Scientist: The target is a helix-turn-helix transcriptional regulator from Bacteroidota: MSAQLGNLEETILLLILILKDDDAYGVSIADAYLEKMNKTISIPAVHTVLKRLEDKGLVKSVLGDASPVRGGKRKRIYTVSKLGLSALNESKESRMMLWNMVPATSILK

The starting design is a 90-residue minibinder: SEERIRRKLELLQEIARYIARRYGRRYYYFFYYYYYYAYFGSAAGYAAYQRLLQLYGQNPEAAKEEMDDAFDELFDDEELRKLLEELLDV

In silico complex, binder last:
Amino acid sequence: MSAQLGNLEETILLLILILKDDDAYGVSIADAYLEKMNKTISIPAVHTVLKRLEDKGLVKSVLGDASPVRGGKRKRIYTVSKLGLSALNESKESRMMLWNMVPATSILK
Amino acid sequence: SEERIRRKLELLQEIARYIARRYGRRYYYFFYYYYYYAYFGSAAGYAAYQRLLQLYGQNPEAAKEEMDDAFDELFDDEELRKLLEELLDV
């Protein structure tokens, strides 16, 4: 499989990185998506994408601390793997290369 | 199209019934009306979702945490993952 990311996959990887010192889990990722993208994403959609990313090795996860708000259940906290960072960098570089090829006359109008 | 919308509704109902059988009836109504609102933009769907939160004594933040717990657990269920991938088109 190439290192090409779907749009939603790329966005969720970036949101996990944006949440770095805060726990990145289904709720916080969905909240960050709304805050940063001005669009809603459902918690099941976040989990579907997270599982796909995990299957591809682009994220890792651990169980966090128990919380009374969750009835003692633990959040699953996600981080971007080294492979995930590589995929993000490749996506960014490809996009930047194409932008650099856009003629100035197309932009300056 | 009308056919694409009907297919999505049938799939939503199938998933909601599956969740209700395996994980609890409260998730059936919660999931169904949340996703009806999310997919079809219905003010009636949103209002129904809000009423269900009140009936179950939950605020929106607590409901999010409960849903996160449920779907973290559900993702070991390969059949559900396949259905959700088809519904969510992601």
């Amino acid at each position: 499989m190439s290192a090409q990311l779907g749009n939603l996959e790329e966005t969720i990887l970036l949101l996990i990185l944006i949440l770095k010192d805060d726990d990145a889990y289904g709720v916080s990722i969905a909240d960050a998506y709304l805050e940063k993208m001005n669009k809603t994403i459902s918690i099941p959609a976040v989990h579907t994408v997270l599982k796909r990313l995990e299957d591809k090795g682009l994220v890792k996860s651990v169980l966090g601390d128990a919380s009374p708000v969750r009835g003692g259940k633990r959040k699953r906290i996600y981080t971007v793997s080294k492979l995930g960072l590589s995929a993000l960098n490749e996506s960014k570089e490809s996009r930047m290369m194409l932008w650099n090829m856009v003629p100035a006359t197309s932009i300056l109008k | 199209s009308e056919e694409r919308i009907r297919r999505k509704l049938e799939l939503l109902q199938e998933i909601a019934r599956y969740i209700a059988r395996r994980y609890g009836r409260r998730y059936y109504y919660f999931f169904y009306y949340y996703y009806y609102y999310a997919y079809f933009g219905s003010a009636a769907g949103y209002a129904a979702y809000q009423r269900l939160l009140q009936l179950y004594g939950q605020n929106p933040e607590a409901a999010k945490e409960e849903m996160d717990d449920a779907f973290d657990e559900l993702f070991d269920d390969e059949e559900l993952r396949k259905l959700l991938e088809e519904l969510l088109d992601v």

How does it sit?

Colleague: Mostly on its fourth and fifth helices. Binder M67, F71 and F75 cover a target patch formed by I43, P44, H47 and T48, with the second helix alongside. Binder K64 pairs with target D31, while acidic side chains meet target R70 and R76. All structures and outcomes here are computed, with none measured by experiment.

Scientist: In the first trial, is binding preserved, improved or reduced by A38I?

Colleague: Predicted to be preserved. Neither side chain at this second-helix position holds a steady contact with the target. The starting design remains the template, our best so far.

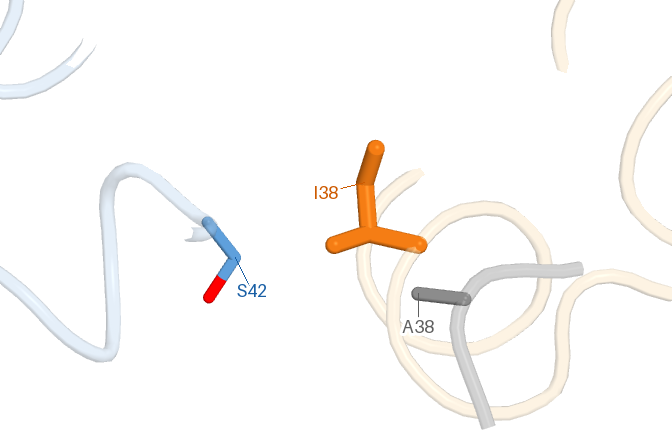
A38I near target S42, with the old side chain gray, the new one orange and target residues blue. These views use one predicted model apiece and draw its polar contacts as dashes; some don't hold up in repeat predictions, and the text doesn't count them.

Scientist: Does R81Y tighten or loosen the modelled complex?

Colleague: It tightens it. On the fifth helix, arginine pairs with target D55 but also puts a positive charge beside target K51. Tyrosine gives up the salt bridge and lies against target H47, T48 and K51. Broader packing without the repulsion probably explains the gain, and Y81 joins the template.

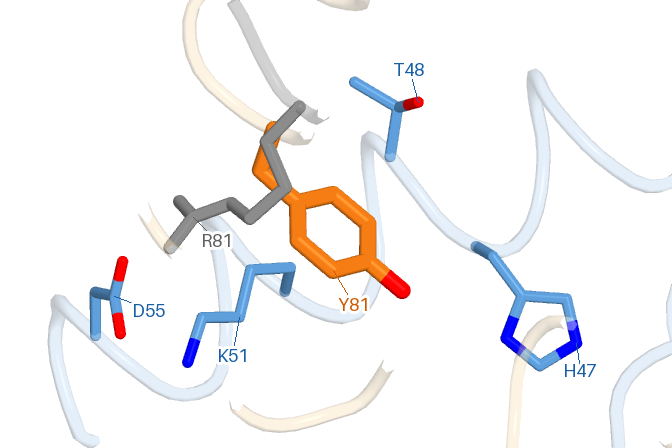
R81Y with target H47, T48, K51 and D55.

Scientist: Would I regret ordering D68Q, F71L and Y81W together?

Colleague: Probably; predicted binding is far worse. In the template, D68 hydrogen-bonds to target H47 and the G26 backbone, F71 rests on target P44 and H47, and Y81 lies beside them. The variant has no reliable placement, and I can't single out one swap.

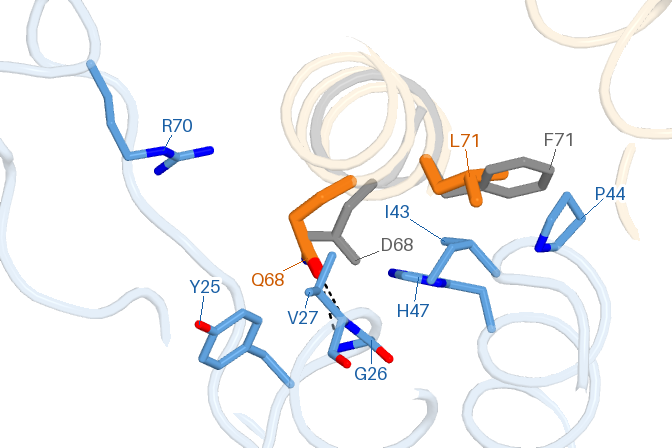
D68Q and F71L with target Y25, G26, V27, I43, P44, H47 and R70.

Scientist: Would Y81Q alone compromise the binder's hold?

Colleague: Yes, severely in the prediction, which finds no convincing pose. Glutamine is neutral too, so removing arginine's charge seems insufficient. The ring's fit against target H47, T48 and K51 probably matters.

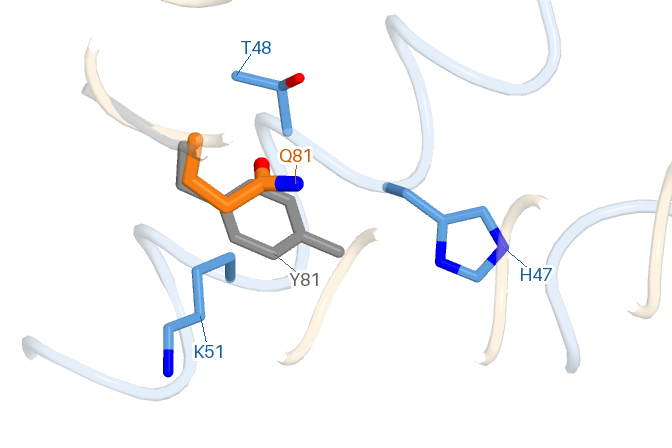
Y81Q laid onto the template's pose, with target H47, T48 and K51.

Scientist: Is the interaction likely to be reinforced by F71V?

Colleague: No, it is predicted to weaken. Valine on the fourth helix still reaches target P44 and H47, but presumably covers them less well than a flat aromatic ring. Binder Y34 also loses touch with target P44.

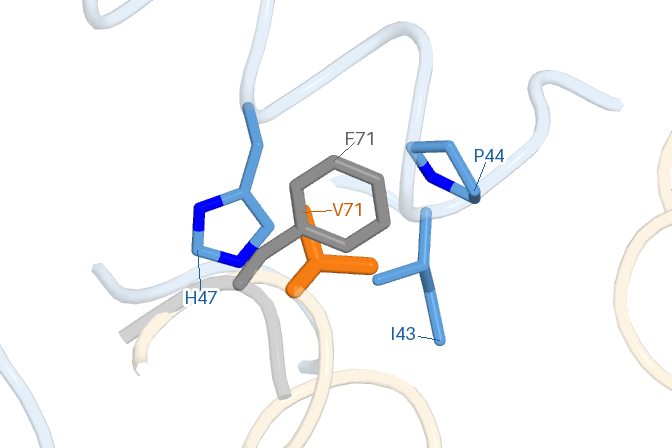
F71V with target I43, P44 and H47.

Scientist: What does D68E do to complex formation?

Colleague: It is predicted to disfavour it. Glutamate keeps aspartate's hydrogen bonds and adds one to the target V27 backbone, but loses the salt bridge to target K75. Nearby, binder E65 loses its bond to target Y25. The longer side chain may unsettle this corner.

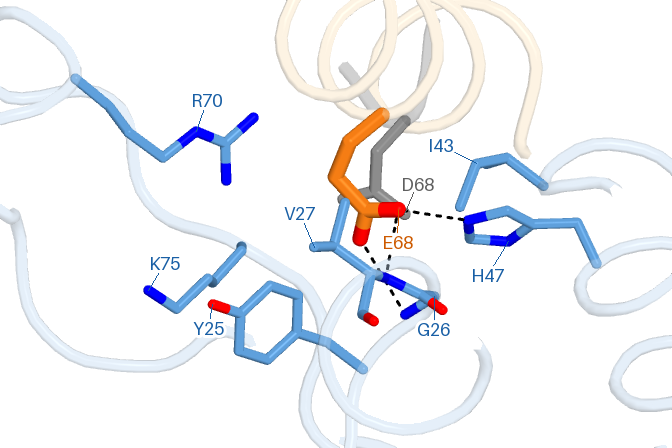
D68E with target Y25, G26, V27, I43, H47, R70 and K75.

Scientist: Is binding preserved, improved or reduced by E61R, K64R and D68S together?

Colleague: Improved, by prediction, and all three enter the template. Along the fourth helix, R61 gains a salt bridge to target D31, while R64 keeps lysine's bridge there and packs on target I43 instead of V27. Of aspartate's contacts, S68 retains only the hydrogen bond to target H47. Complementing the target's negative D31 may help, but the credit belongs to the set.

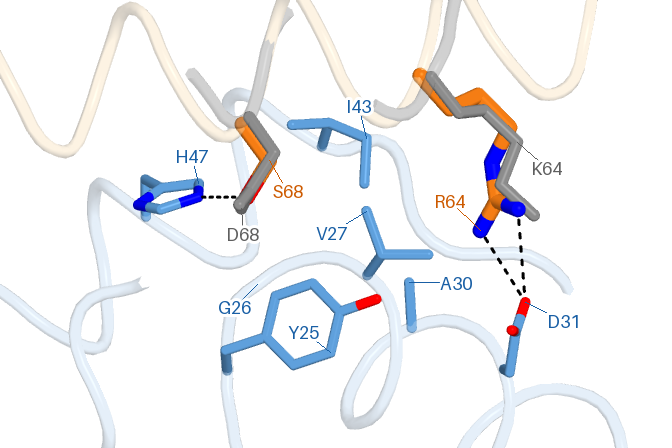
D68S and K64R with target Y25, G26, V27, A30, D31, I43 and H47.

Scientist: Does Y37L tighten or loosen the modelled complex?

Colleague: It tightens it, so L37 is kept. Neither residue at this second-helix position steadily touches the target, suggesting an indirect effect. The fifth helix's contacts shift: binder L84 gains target T48 and binder D89 pairs with target R52, while binder Y81 leaves target H47 and binder L88 leaves target P44 and A45.

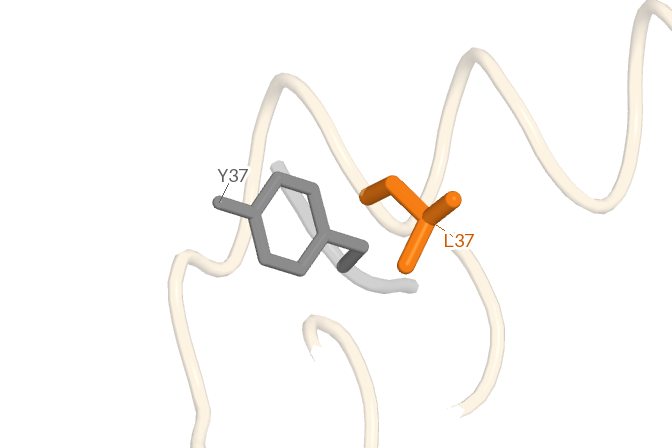
Y37L, with no target residue close enough to draw.

Scientist: Is F71I something I'd regret ordering?

Colleague: Probably; predicted binding falls sharply, with no dependable pose. Like valine, isoleucine is hydrophobic but branches near the backbone. Target P44 and H47 seem to prefer phenylalanine's ring.

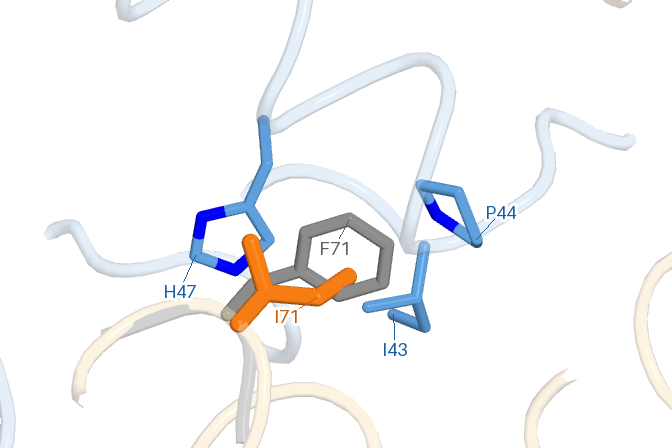
F71I with target I43, P44 and H47.

Scientist: Would A63I compromise the hold?

Colleague: Unlikely; the modelled hold stays about the same. This fourth-helix position makes no lasting target contact with either residue. Binder E66 gains a salt bridge to target K73, without clear benefit, and the template stands.

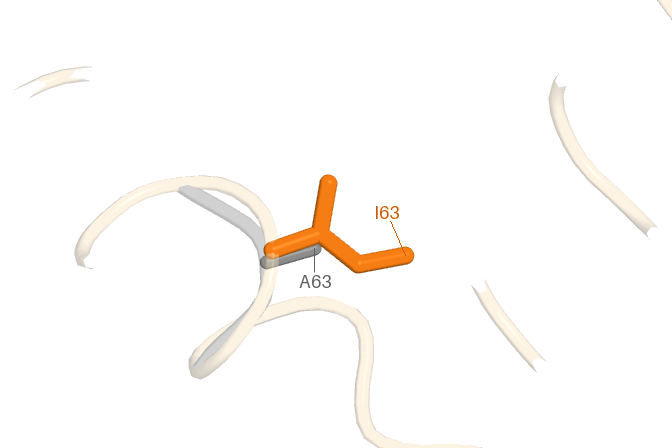
A63I, with no target residue within drawing range.

Scientist: Are F71L, E78H and D89N together likely to reinforce the interaction?

Colleague: No, they are predicted to undermine it badly. Leucine still meets target P44 and H47 and adds I43. On the fifth helix, H78 and N89 forfeit salt bridges to target K51 and R52. Losing the ring, the charge pairs or both could be responsible.

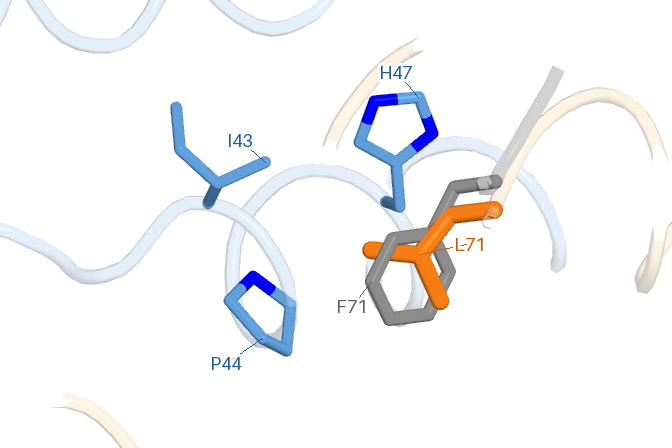
F71L with target I43, P44 and H47.

Scientist: What is the outlook for complex formation with D72N?

Colleague: It is predicted to be favoured, and N72 goes into the template. On the fourth helix, aspartate packs against target R76 and hydrogen-bonds to its backbone. Asparagine only grazes that residue and target H47, R74 and K75. Binder R64 picks up target V27, but the contacts don't really explain the gain.

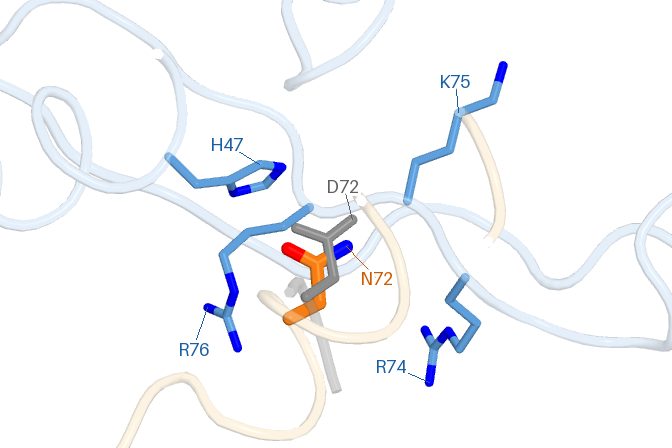
D72N with target H47, R74, K75 and R76.

Scientist: Is binding preserved, improved or reduced by Y33F?

Colleague: Greatly reduced in the prediction. Tyrosine on the second helix leans on target P44, whereas phenylalanine has no steady contact. Only a hydroxyl is removed; it may help position the ring, though it shows no hydrogen bond to the target.

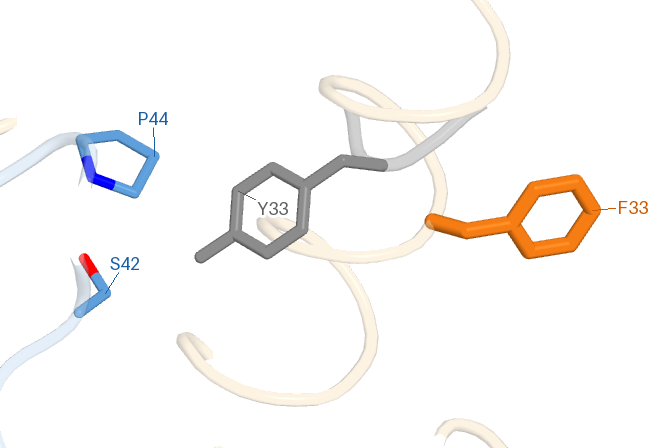
Y33F with target S42 and P44.

Scientist: Do Y34L, A44E and Q54R together tighten or loosen the modelled complex?

Colleague: They loosen it considerably. Binder position 34 loses its contact with target P44, and the two third-helix positions stay off the target before and after. Binder E85 and D89 also let go of target R52. This trial can't apportion the blame.

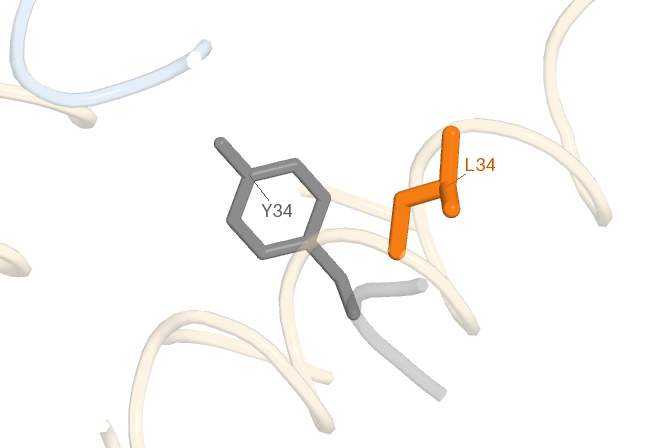
Y34L, with the old binder laid onto the new pose and no target residue near enough to draw.

Scientist: Would I regret ordering R4K, S42K and L80F together?

Colleague: Probably; binding is predicted to be much worse. These positions, on the first, third and fifth helices, have no steady target contacts in either version. Yet binder L84 and L88 lose target T48, and binder D89 loses target R52, perhaps because the helices pack differently.

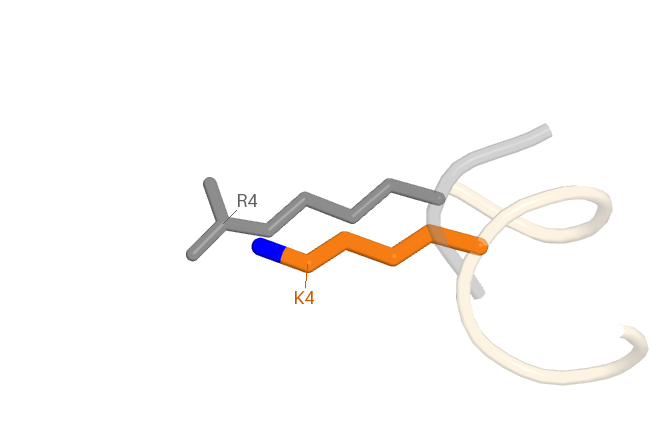
R4K, with the old binder laid onto the new pose and no target residue in range.

Scientist: Would Y81W alone compromise the hold?

Colleague: Yes, the modelled hold is far weaker. Tyrosine packs on target T48 and K51. Tryptophan keeps K51, reaches target R52 and hydrogen-bonds to target D55, but leaves T48. Binder F75 also changes partners. The larger ring probably fits poorly, despite its new hydrogen bond.

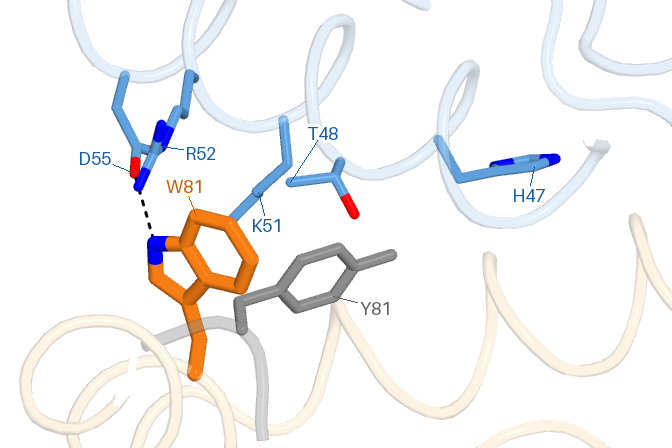
Y81W with target H47, T48, K51, R52 and D55.

Scientist: Is L87I likely to reinforce the interaction?

Colleague: No, a large loss is predicted. Neither isomer steadily contacts the target, but binder Y33 loses target P44, binder F75 target K51, and binder E85 its packing on target R52. Isoleucine suits helices less well than leucine and may disturb the fifth.

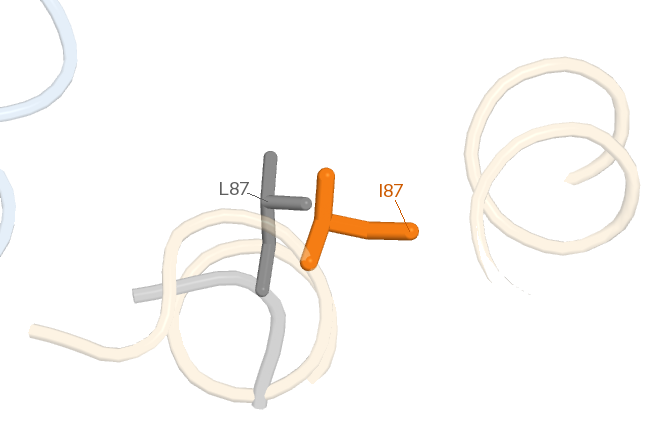
L87I, with no target residue close enough to show.

Scientist: How does complex formation fare with Y34L, A38I and P60E?

Colleague: It is predicted to be disfavoured. L34 keeps tyrosine's contact with target P44, while binder positions 38 and 60 remain off the target. Binder L84 and L88 both lose target T48, though which swap causes that is unclear.

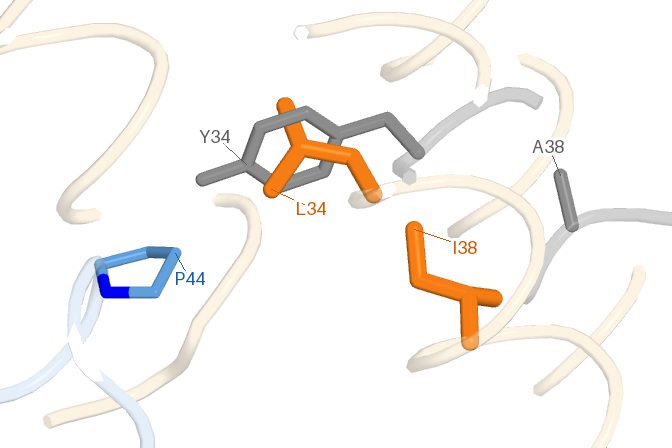
Y34L and A38I with target P44.

Scientist: Is binding preserved, improved or reduced by Y34L alone?

Colleague: Predicted to be greatly reduced. Leucine still touches target P44, but binder L84 loses target T48 and binder E85 its packing on target R52. Tyrosine may help set how the whole binder sits. The contacts don't explain why the loss is milder alongside A38I and P60E.

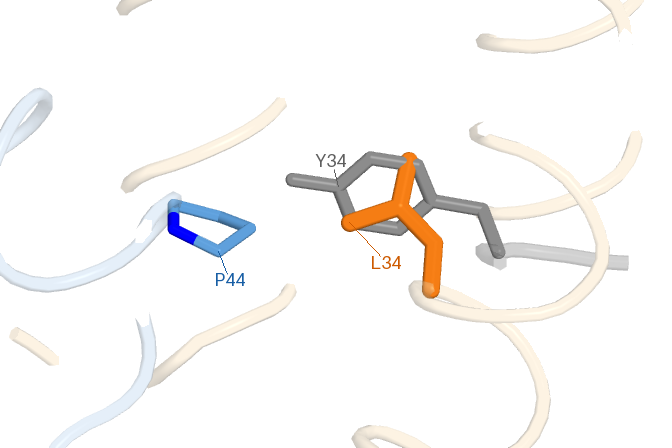
Y34L with target P44.

Scientist: Which design comes out best overall?

Colleague: The one carrying Y37L, E61R, K64R, D68S, D72N and R81Y. It is predicted to bind far better than the start, with a confidently modelled interface: SEERIRRKLELLQEIARYIARRYGRRYYYFFYYYYYLAYFGSAAGYAAYQRLLQLYGQNPRAAREEMSDAFNELFDDEELYKLLEELLDV

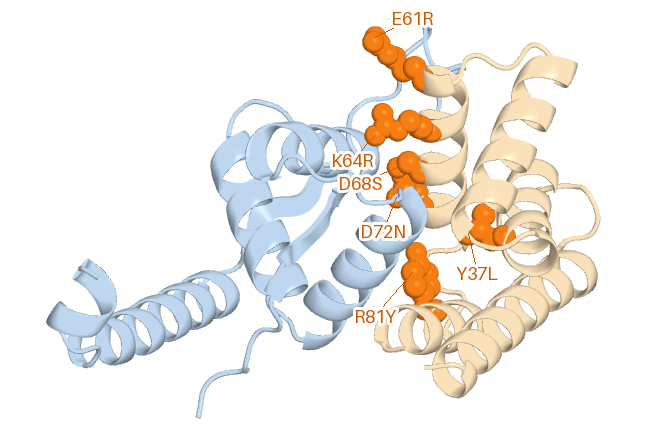
The final complex, with the target pale blue, the binder pale orange and side chains that differ from the start as orange spheres.

Scientist: So what does this target want from a binder?

Colleague: The predictions favour particular aromatic side chains at the centre: binder F71 against target P44 and H47, binder Y33 and Y34 against target P44, and binder Y81 across target T48 and K51. Binder M67, F75, L84 and L88 extend that packing.

Around it, the best design has complementary charges, with binder R64 facing target D31, binder E65 and D69 facing target R70, and binder E78, E85 and D89 facing target K51 and R52. It places a small hydrogen-bonding serine at binder position 68, though that gain comes in combination. Leucine at 37 and neutral asparagine at 72 are each favoured individually.

The predictions argue against aliphatic replacements at binder positions 34 and 71, phenylalanine at 33, glutamate at 68, and glutamine or tryptophan at 81. Even off the interface, a conservative swap such as L87I can cost much of the predicted binding.